# Side-chain replacements in a minibinder against a Roadblock/LAMTOR2 domain

An exposed strand edge poses two chemical problems: its backbone needs hydrogen-bond partners, and the nonpolar side chains around it need cover from water. The target, a Roadblock/LAMTOR2 domain-containing protein from Pseudomonadota, presented such an edge, flanked by helices, to a 76-residue minibinder. Nothing was measured; all structures and effects on binding were predicted by a model.

Target sequence: MTDLASLLEIKGVVAALRFYDDGTLMEAAGEIDPLHTDLAAELCYANGRILHHSSDVLTTISGKAGWPPRGWMMMGDELSICTIANVVCFVKNSEVSFNETLKVLSEIESQ

Starting binder sequence: NNYPHFKASWVKLPGGVVIVMPLLSDDDENPEETDEELLELAREAMKENNISIVKVVLFDSEEAAEEAAELLKLFQ

Modelled complex:
């Protein structure tokens, strides 16, 4: 259970979390208020479900398979959320490396 | 679009702006410039549309991202 620690080693990453396939929080690390970690997991789960549903609709309209998004981000003024499947991190935009962050997220997800 | 280090498309939908792009490659020769370009694209989208958050959807390839962007334009 040290894979989230590798995310926190990346410059700019302030917190990370992982959730189960039903959206319940599995683990969290870093600078995140414990009262908000369950809510953060629920938000990220809900957004992922919306994207997968949208992918199913696009498949139906196009007649082509293979549209599931690999991941997603929400980018604000100062902070961003980066997600691959059920693994999430929160990054400071002023310090971020999106390339390294997405790479490590992908590595953790594939384990 | 006008960014030299990555290709991305955005689509304005009734619920907001979505940037559609491929997952960033780990063999990117200029990752810091790619990061700055993505942040600039997001800030411009937020400013132009008077919004505080932009969603980005990541696909496995440029081809998948481009096709998804074209299909999403049907809902603009």
């Amino acid at each position: 259970m040290t894979d989230l620690a590798s995310l926190l080693e990346i410059k700019g990453v302030v917190a990370a979390l992982r959730f189960y396939d039903d959206g319940t929080l599995m683990e969290a690390a870093g600078e995140i208020d414990p009262l908000h970690t369950d809510l953060a997991a629920e938000l990220c789960y809900a957004n992922g479900r919306i994207l997968h549903h949208s992918s199913d609709v696009l498949t139906t309209i196009s007649g082509k398979a293979g549209w599931p998004p690999r991941g997603w981000m929400m980018m604000g003024d100062e902070l961003s959320i980066c997600t691959i499947a059920n693994v999430v991190c929160f990054v400071k935009n002023s310090e971020v490396s999106f390339n390294e962050t997405l790479k490590v997220l992908s590595e953790i997800e594939s384990q | 679009n006008n960014y030299p280090h990555f290709k991305a498309s955005w689509v304005k939908l009734p619920g907001g702006v979505v940037i559609v792009m491929p997952l960033l490659s780990d063999d990117d020769e200029n990752p810091e410039e790619t990061d700055e370009e993505l942040l600039e694209l997001a800030r411009e989208a937020m400013k132009e549309n008077n919004i505080s958050i932009v969603k980005v959807v990541l696909f496995d390839s440029e081809e998948a991202a481009e096709e998804a962007a074209e299909l999403l334009k049907l809902f603009q």

The binder's third strand paired with the target backbone between Arg70 and Met75. Its first helix lay against target Met75 and Phe98, and its second against target Trp67. All replacements were in the binder, each variant being built on the best design so far.

## Variant 1: p.Leu38His

Leu38, in the binder's first helix, rested against target Met75 and Phe98. Histidine here was predicted to destabilize the complex severely. It kept Phe98 but lost Met75, and the binder loop at Leu24 and Ser25 also lost contacts. A polar ring probably suited this greasy patch poorly.

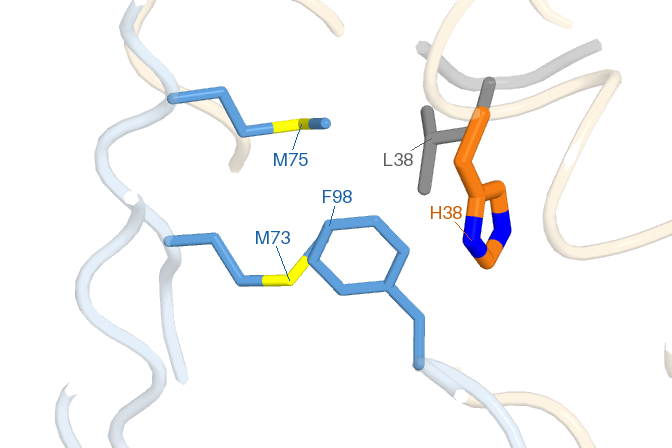
The p.Leu38His site with target Met73, Met75 and Phe98; close-ups show the old side chain gray, the new one orange and target residues blue. The close-ups each come from a single predicted structure, whose polar contacts are dashed; only those that persist from model to model count as bonds in the text.

## Variant 2: p.Leu24Pro

The binder's loop residue Leu24 touched target Phe98, Asn99 and Leu102. With proline, the modelled interface improved, and the replacement was carried forward. Pro24 met target Asn99, Leu102 and Lys103, while binder Ser25 lost its backbone hydrogen bond to that asparagine. Proline restricts the backbone and may have steadied the loop against the target helix.

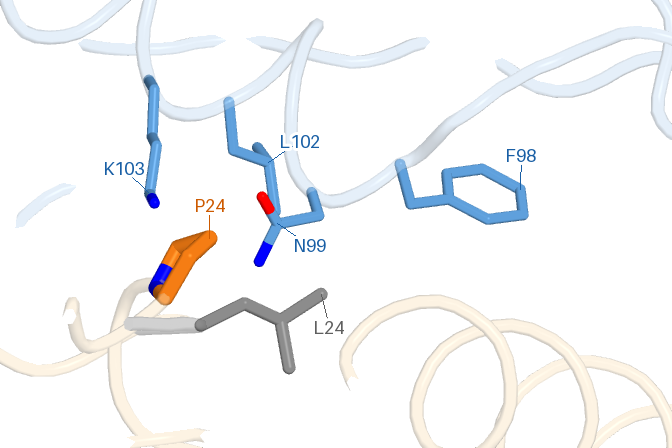
The p.Leu24Pro site with target Phe98, Asn99, Leu102 and Lys103.

## Variant 3: p.Leu38Ala and p.Leu58Ala

Binder Leu38 covered target Met75 and Phe98, while binder Leu58, on the pairing strand, lay against target Gly71, Trp72, Met73 and Leu102. Shortening both to alanine was predicted to be deleterious. Ala38 only grazed target Met75, and Ala58 retained just its backbone hydrogen bonds. Lost nonpolar burial was the likely cost, though neither site was isolated.

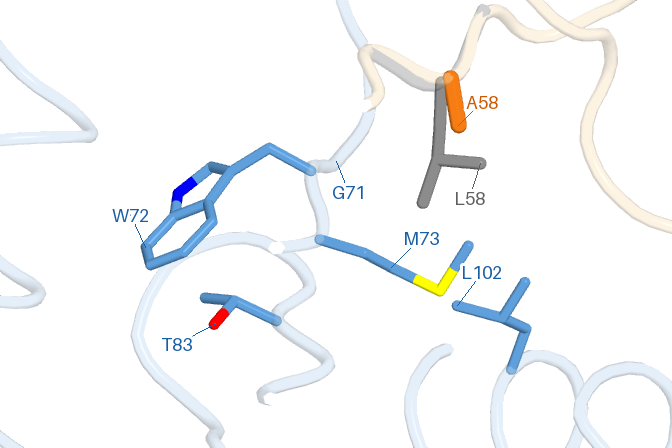
The p.Leu58Ala site with target Gly71, Trp72, Met73, Thr83 and Leu102.

## Variant 4: p.Asp26Gln and p.Val56Gln

Binder Asp26 formed a salt bridge from its loop to target Lys103, and strand residue Val56 sat against target Met73 and Met75. With glutamine at both positions, the modelled interface deteriorated. Gln26 gave up the bridge, while Gln56 kept valine's partners. Either the missing charge or an amide among methionines could have been responsible.

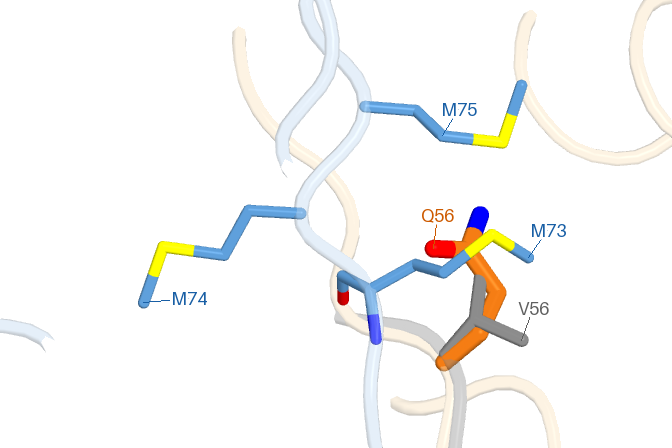
The p.Val56Gln site with target Met73, Met74 and Met75.

## Variant 5: p.Val56Leu and p.Ala68Leu

Leucine replaced both Val56, beside target Met73 and Met75, and second-helix Ala68, beside target Trp67. The pair was predicted to be strongly deleterious. Both leucines kept the same partners, so the contacts did not explain the result. Shape may have mattered, since β-branched valine favors a strand more than leucine does.

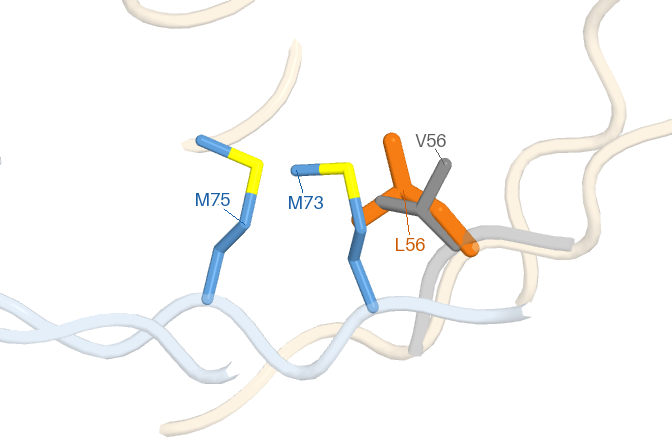
The p.Val56Leu site with target Met73 and Met75.

## Variant 6: p.Glu36Lys, p.Leu39Met and p.Ile53Ser

In the binder's first helix, Glu36 had no lasting target contact and Leu39 touched target Met75, Asn93 and Phe98; loop residue Ile53 touched target Met74. The replacements were predicted to be neutral together and were not kept. Lys36 found no partner, Met39 lost target Phe98, and Ser53 still reached target Met74. These positions appeared fairly tolerant.

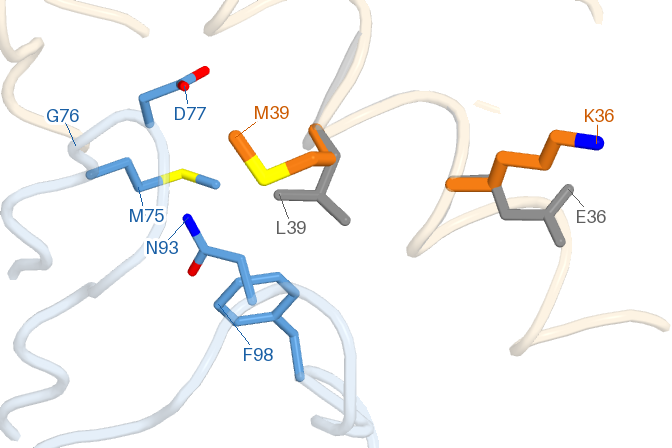
The p.Leu39Met and p.Glu36Lys sites with target Met75, Gly76, Asp77, Asn93 and Phe98.

## Variant 7: p.Leu39His and p.Val56Leu

Binder Leu39 and Val56 both bordered target Met75, the first also touching target Asn93 and Phe98, the second target Met73. Histidine and leucine, respectively, were predicted to destabilize the complex. His39 lost target Met75, Leu56 kept its contacts, and binder Ile53 left target Met74. A second setback involving Leu56 cast suspicion on it, although it was never tested alone.

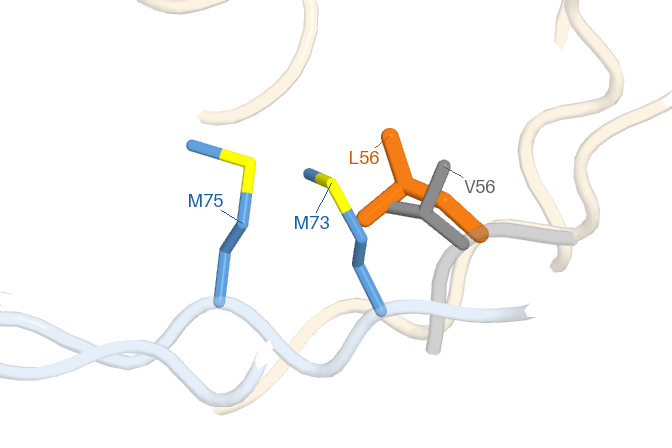
The p.Val56Leu site beside target Met73 and Met75.

## Variant 8: p.Leu38Phe and p.Leu72Glu

Binder Leu38 nestled against target Met75 and Phe98, whereas second-helix Leu72 only brushed the target's Leu58. With phenylalanine and glutamate in their places, the modelled interface deteriorated sharply. Neither held a steady target contact, and binder Asp26 lost its salt bridge. The rigid ring may not have fitted leucine's space, and a charge near nonpolar surface may have added to the cost.

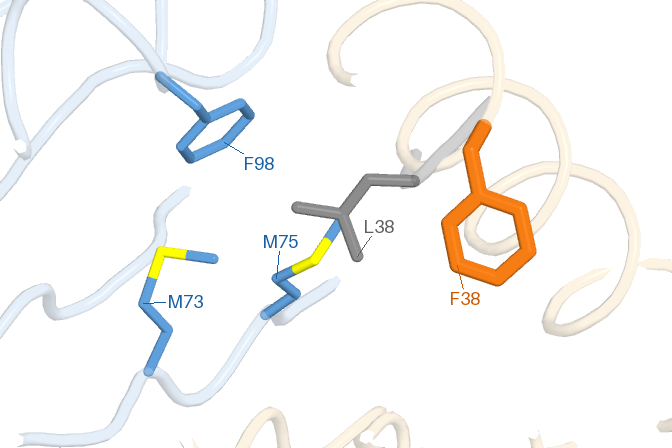
The p.Leu38Phe site with target Met73, Met75 and Phe98.

## Variant 9: p.Leu23Val and p.Pro31Asp

Binder Leu23, in a loop, leaned on target Arg70, and first-helix Pro31 on target Asn99. Their replacement was predicted to be deleterious. Both contacts survived, and Asp31 added a backbone hydrogen bond to target Asn99. Other hydrogen bonds appeared, but binder Asp26 lost its salt bridge, and binder Leu39 and Leu58 each lost a target methionine. The polar gains apparently failed to compensate.

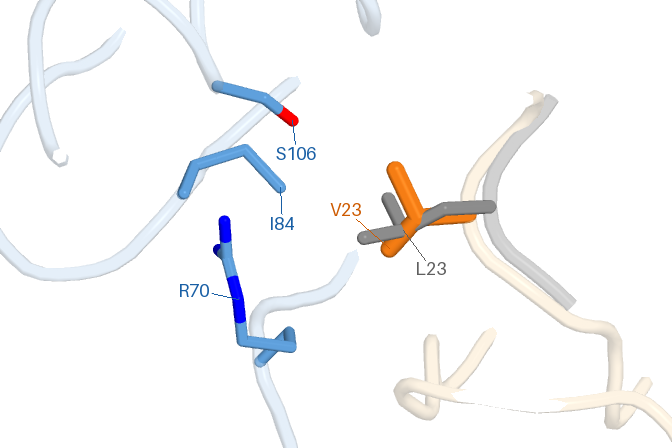
The p.Leu23Val site with target Arg70, Ile84 and Ser106.

## Variant 10: p.Phe59Met and p.Leu71Phe

On the binder strand, Phe59 covered target Trp67, Pro68 and Pro69; second-helix Leu71 touched the same tryptophan. The modelled interface was essentially unchanged by the replacements, which were set aside. Met59 lost target Pro68, while Phe71 moved to target Leu58, Ile61 and Ser62. One set of nonpolar contacts may simply have substituted for another.

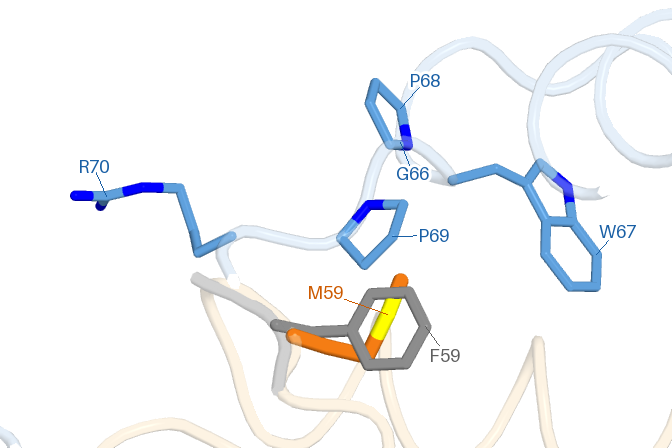
The p.Phe59Met site with target Trp67, Pro68 and Pro69.

## Variant 11: p.Leu39Pro, p.Lys55Glu and p.Leu58Tyr

Binder Leu39 touched target Met75, Asn93 and Phe98. On the binder strand, Lys55 met target Met74, and Leu58 met target Gly71, Trp72, Met73 and Leu102. The triple replacement was predicted to destabilize the complex. Tyr58 added hydrogen bonds to the backbone of target Trp72 and Thr83, and Glu55 one to target Asn47, but Pro39 retained only target Phe98. Proline within the first helix plausibly distorted it, obscuring any effect of the tyrosine.

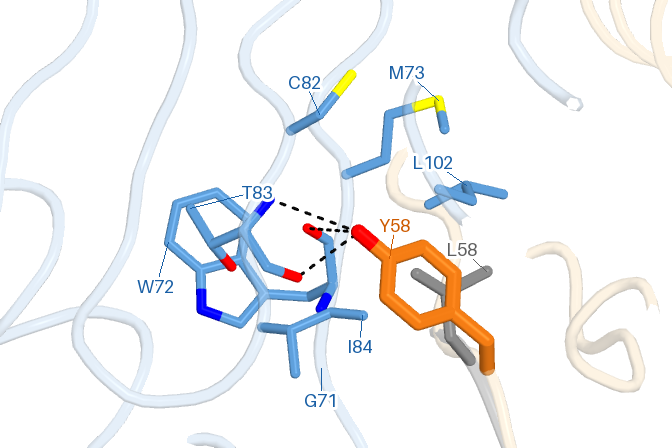
The p.Leu58Tyr site with target Gly71, Trp72, Met73, Thr83, Ile84 and Leu102.

## Variant 12: p.Glu36Arg and p.Ala68Tyr

Binder Glu36 lacked a target partner, and Ala68 offered only a methyl group to target Trp67. Arginine and tyrosine together were predicted to stabilize the complex, and both were carried forward. Arg36 made no steady contact, whereas Tyr68 reached Ser55 and Leu58 on a target helix. That added coverage was the likelier cause, though not isolated, and the gain came despite binder Leu39 losing target Met75 and Phe98.

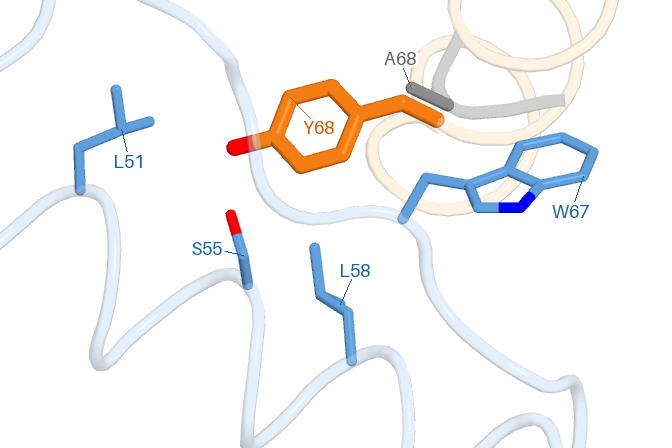
The p.Ala68Tyr site with target Leu51, Ser55, Leu58 and Trp67.

## Variant 13: p.Ala45Leu

Ala45, in the binder's first helix, had no persistent contact with the target. Leucine was predicted to be neutral and was not retained. It too made no contact, which probably left its extra bulk with little to contribute. Elsewhere, binder Leu58 lost target Met73.

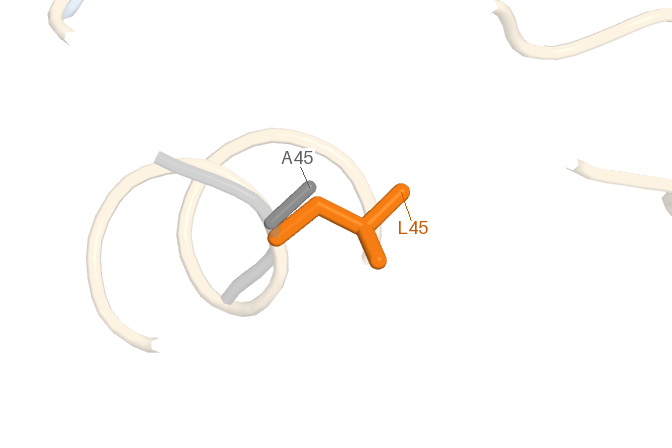
The p.Ala45Leu site, with no target residue near enough to draw.

## Variant 14: p.Pro24Leu

Binder Pro24, lying against target Asn99, Leu102 and Lys103, was returned to leucine. The modelled interface deteriorated, so proline stayed. Leu24 traded target Lys103 for Phe98, and the salt bridge from binder Glu67 to target Lys64 disappeared. Proline had now been favored in two backgrounds, consistent with a benefit from a stiffer loop.

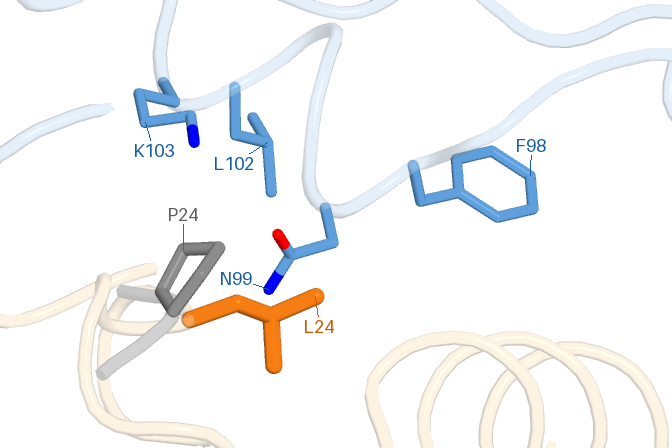
The p.Pro24Leu site with target Phe98, Asn99, Leu102 and Lys103.

## Variant 15: p.Lys55Glu, p.Val57Ile and p.Ala64Ile

On the binder strand, Lys55 skimmed target Asn47 and Met73, and Val57 touched target Leu51; second-helix Ala64 met target Trp67. The combination was predicted to be neutral and was dropped. Glu55 hydrogen-bonded to target Asn47, while the isoleucines kept the existing partners. The larger side chains seemingly found little new surface to bury.

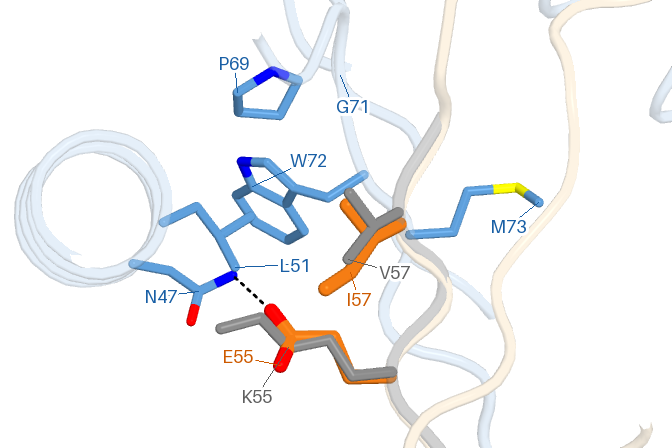
The p.Val57Ile and p.Lys55Glu sites with target Asn47, Leu51, Pro69 and Met73.

## Variant 16: p.Phe6Leu, p.Arg43His and p.Ala45Leu

Neither the binder's loop residue Phe6 nor its Ala45 engaged the target, while first-helix Arg43 made a salt bridge to target Asp77 and a hydrogen bond to its backbone. The three replacements were predicted to be beneficial and were carried forward together. His43 kept only the hydrogen bond, neither leucine reached the target steadily, and binder Leu58 lost target Met73. The contacts did not explain the gain. Since Leu45 alone had been neutral, the other replacements or their combination with it presumably mattered.

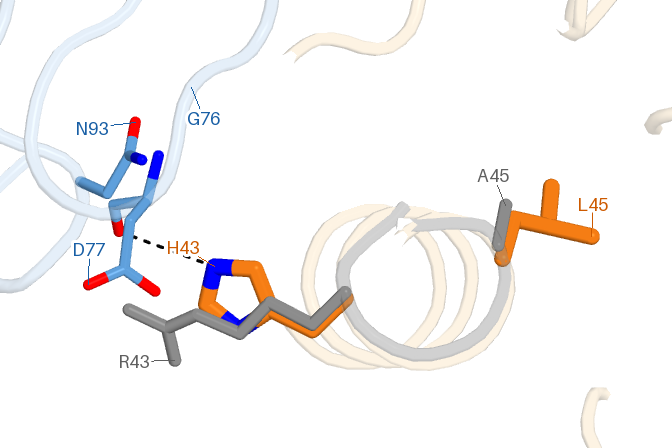
The p.Arg43His and p.Ala45Leu sites with target Gly76, Asp77 and Asn93.

## Variant 17: p.Pro31Thr and p.Asp60Glu

Binder Pro31 touched target Asn99, and loop residue Asp60 lay against target Arg70 in a salt bridge. With threonine and glutamate, the modelled interface held level, and neither was kept. Thr31 maintained its contact, and Glu60 preserved the bridge without the close packing, suggesting that charge mattered more than length.

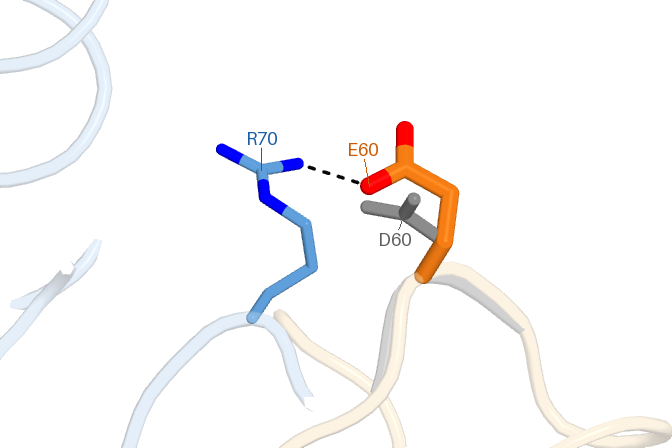
The p.Asp60Glu site with target Arg70.

## The resulting design

Variant 16 was the best overall, with a modelled interface greatly improved over the start. It carried p.Phe6Leu, p.Leu24Pro, p.Glu36Arg, p.Arg43His, p.Ala45Leu and p.Ala68Tyr, and its interface was predicted with confidence.

Final binder sequence: NNYPHLKASWVKLPGGVVIVMPLPSDDDENPEETDRELLELAHELMKENNISIVKVVLFDSEEAAEEYAELLKLFQ

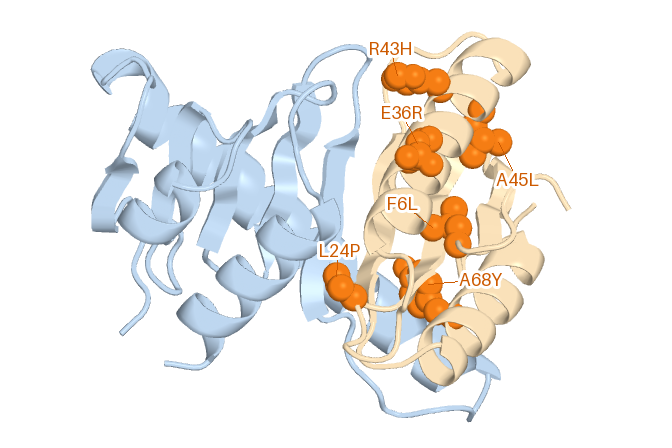
The whole final complex, with the target pale blue, the binder pale orange and side chains that differ from the start as orange spheres.

## What this target wants from a binder

The predictions favored a paired strand surrounded by well-fitted nonpolar side chains. Binder Val54, Val56 and Leu58 supplied the backbone hydrogen bonds to target Met75, Met73, Gly71 and Arg70. Over the target's methionines, the preferred binder residues were leucine at 38, valine at 56 and leucine at 58, although only position 38 was changed alone.

On one flank, the models favored binder Pro24 against the target helix and retained acidic residues at binder 26 and 60, opposite target Lys103 and Arg70. On the other, they favored nonpolar cover for target Trp67 and Leu58, including binder Tyr68, which arrived together with Arg36.

The clearest thing to avoid was histidine at binder 38. Combined replacements also argued, less directly, against alanine or phenylalanine there, glutamine or leucine at 56, alanine at 58 and proline at 39. Extra hydrogen bonds brought no predicted benefit in variants that also gave up packing on the target's methionines.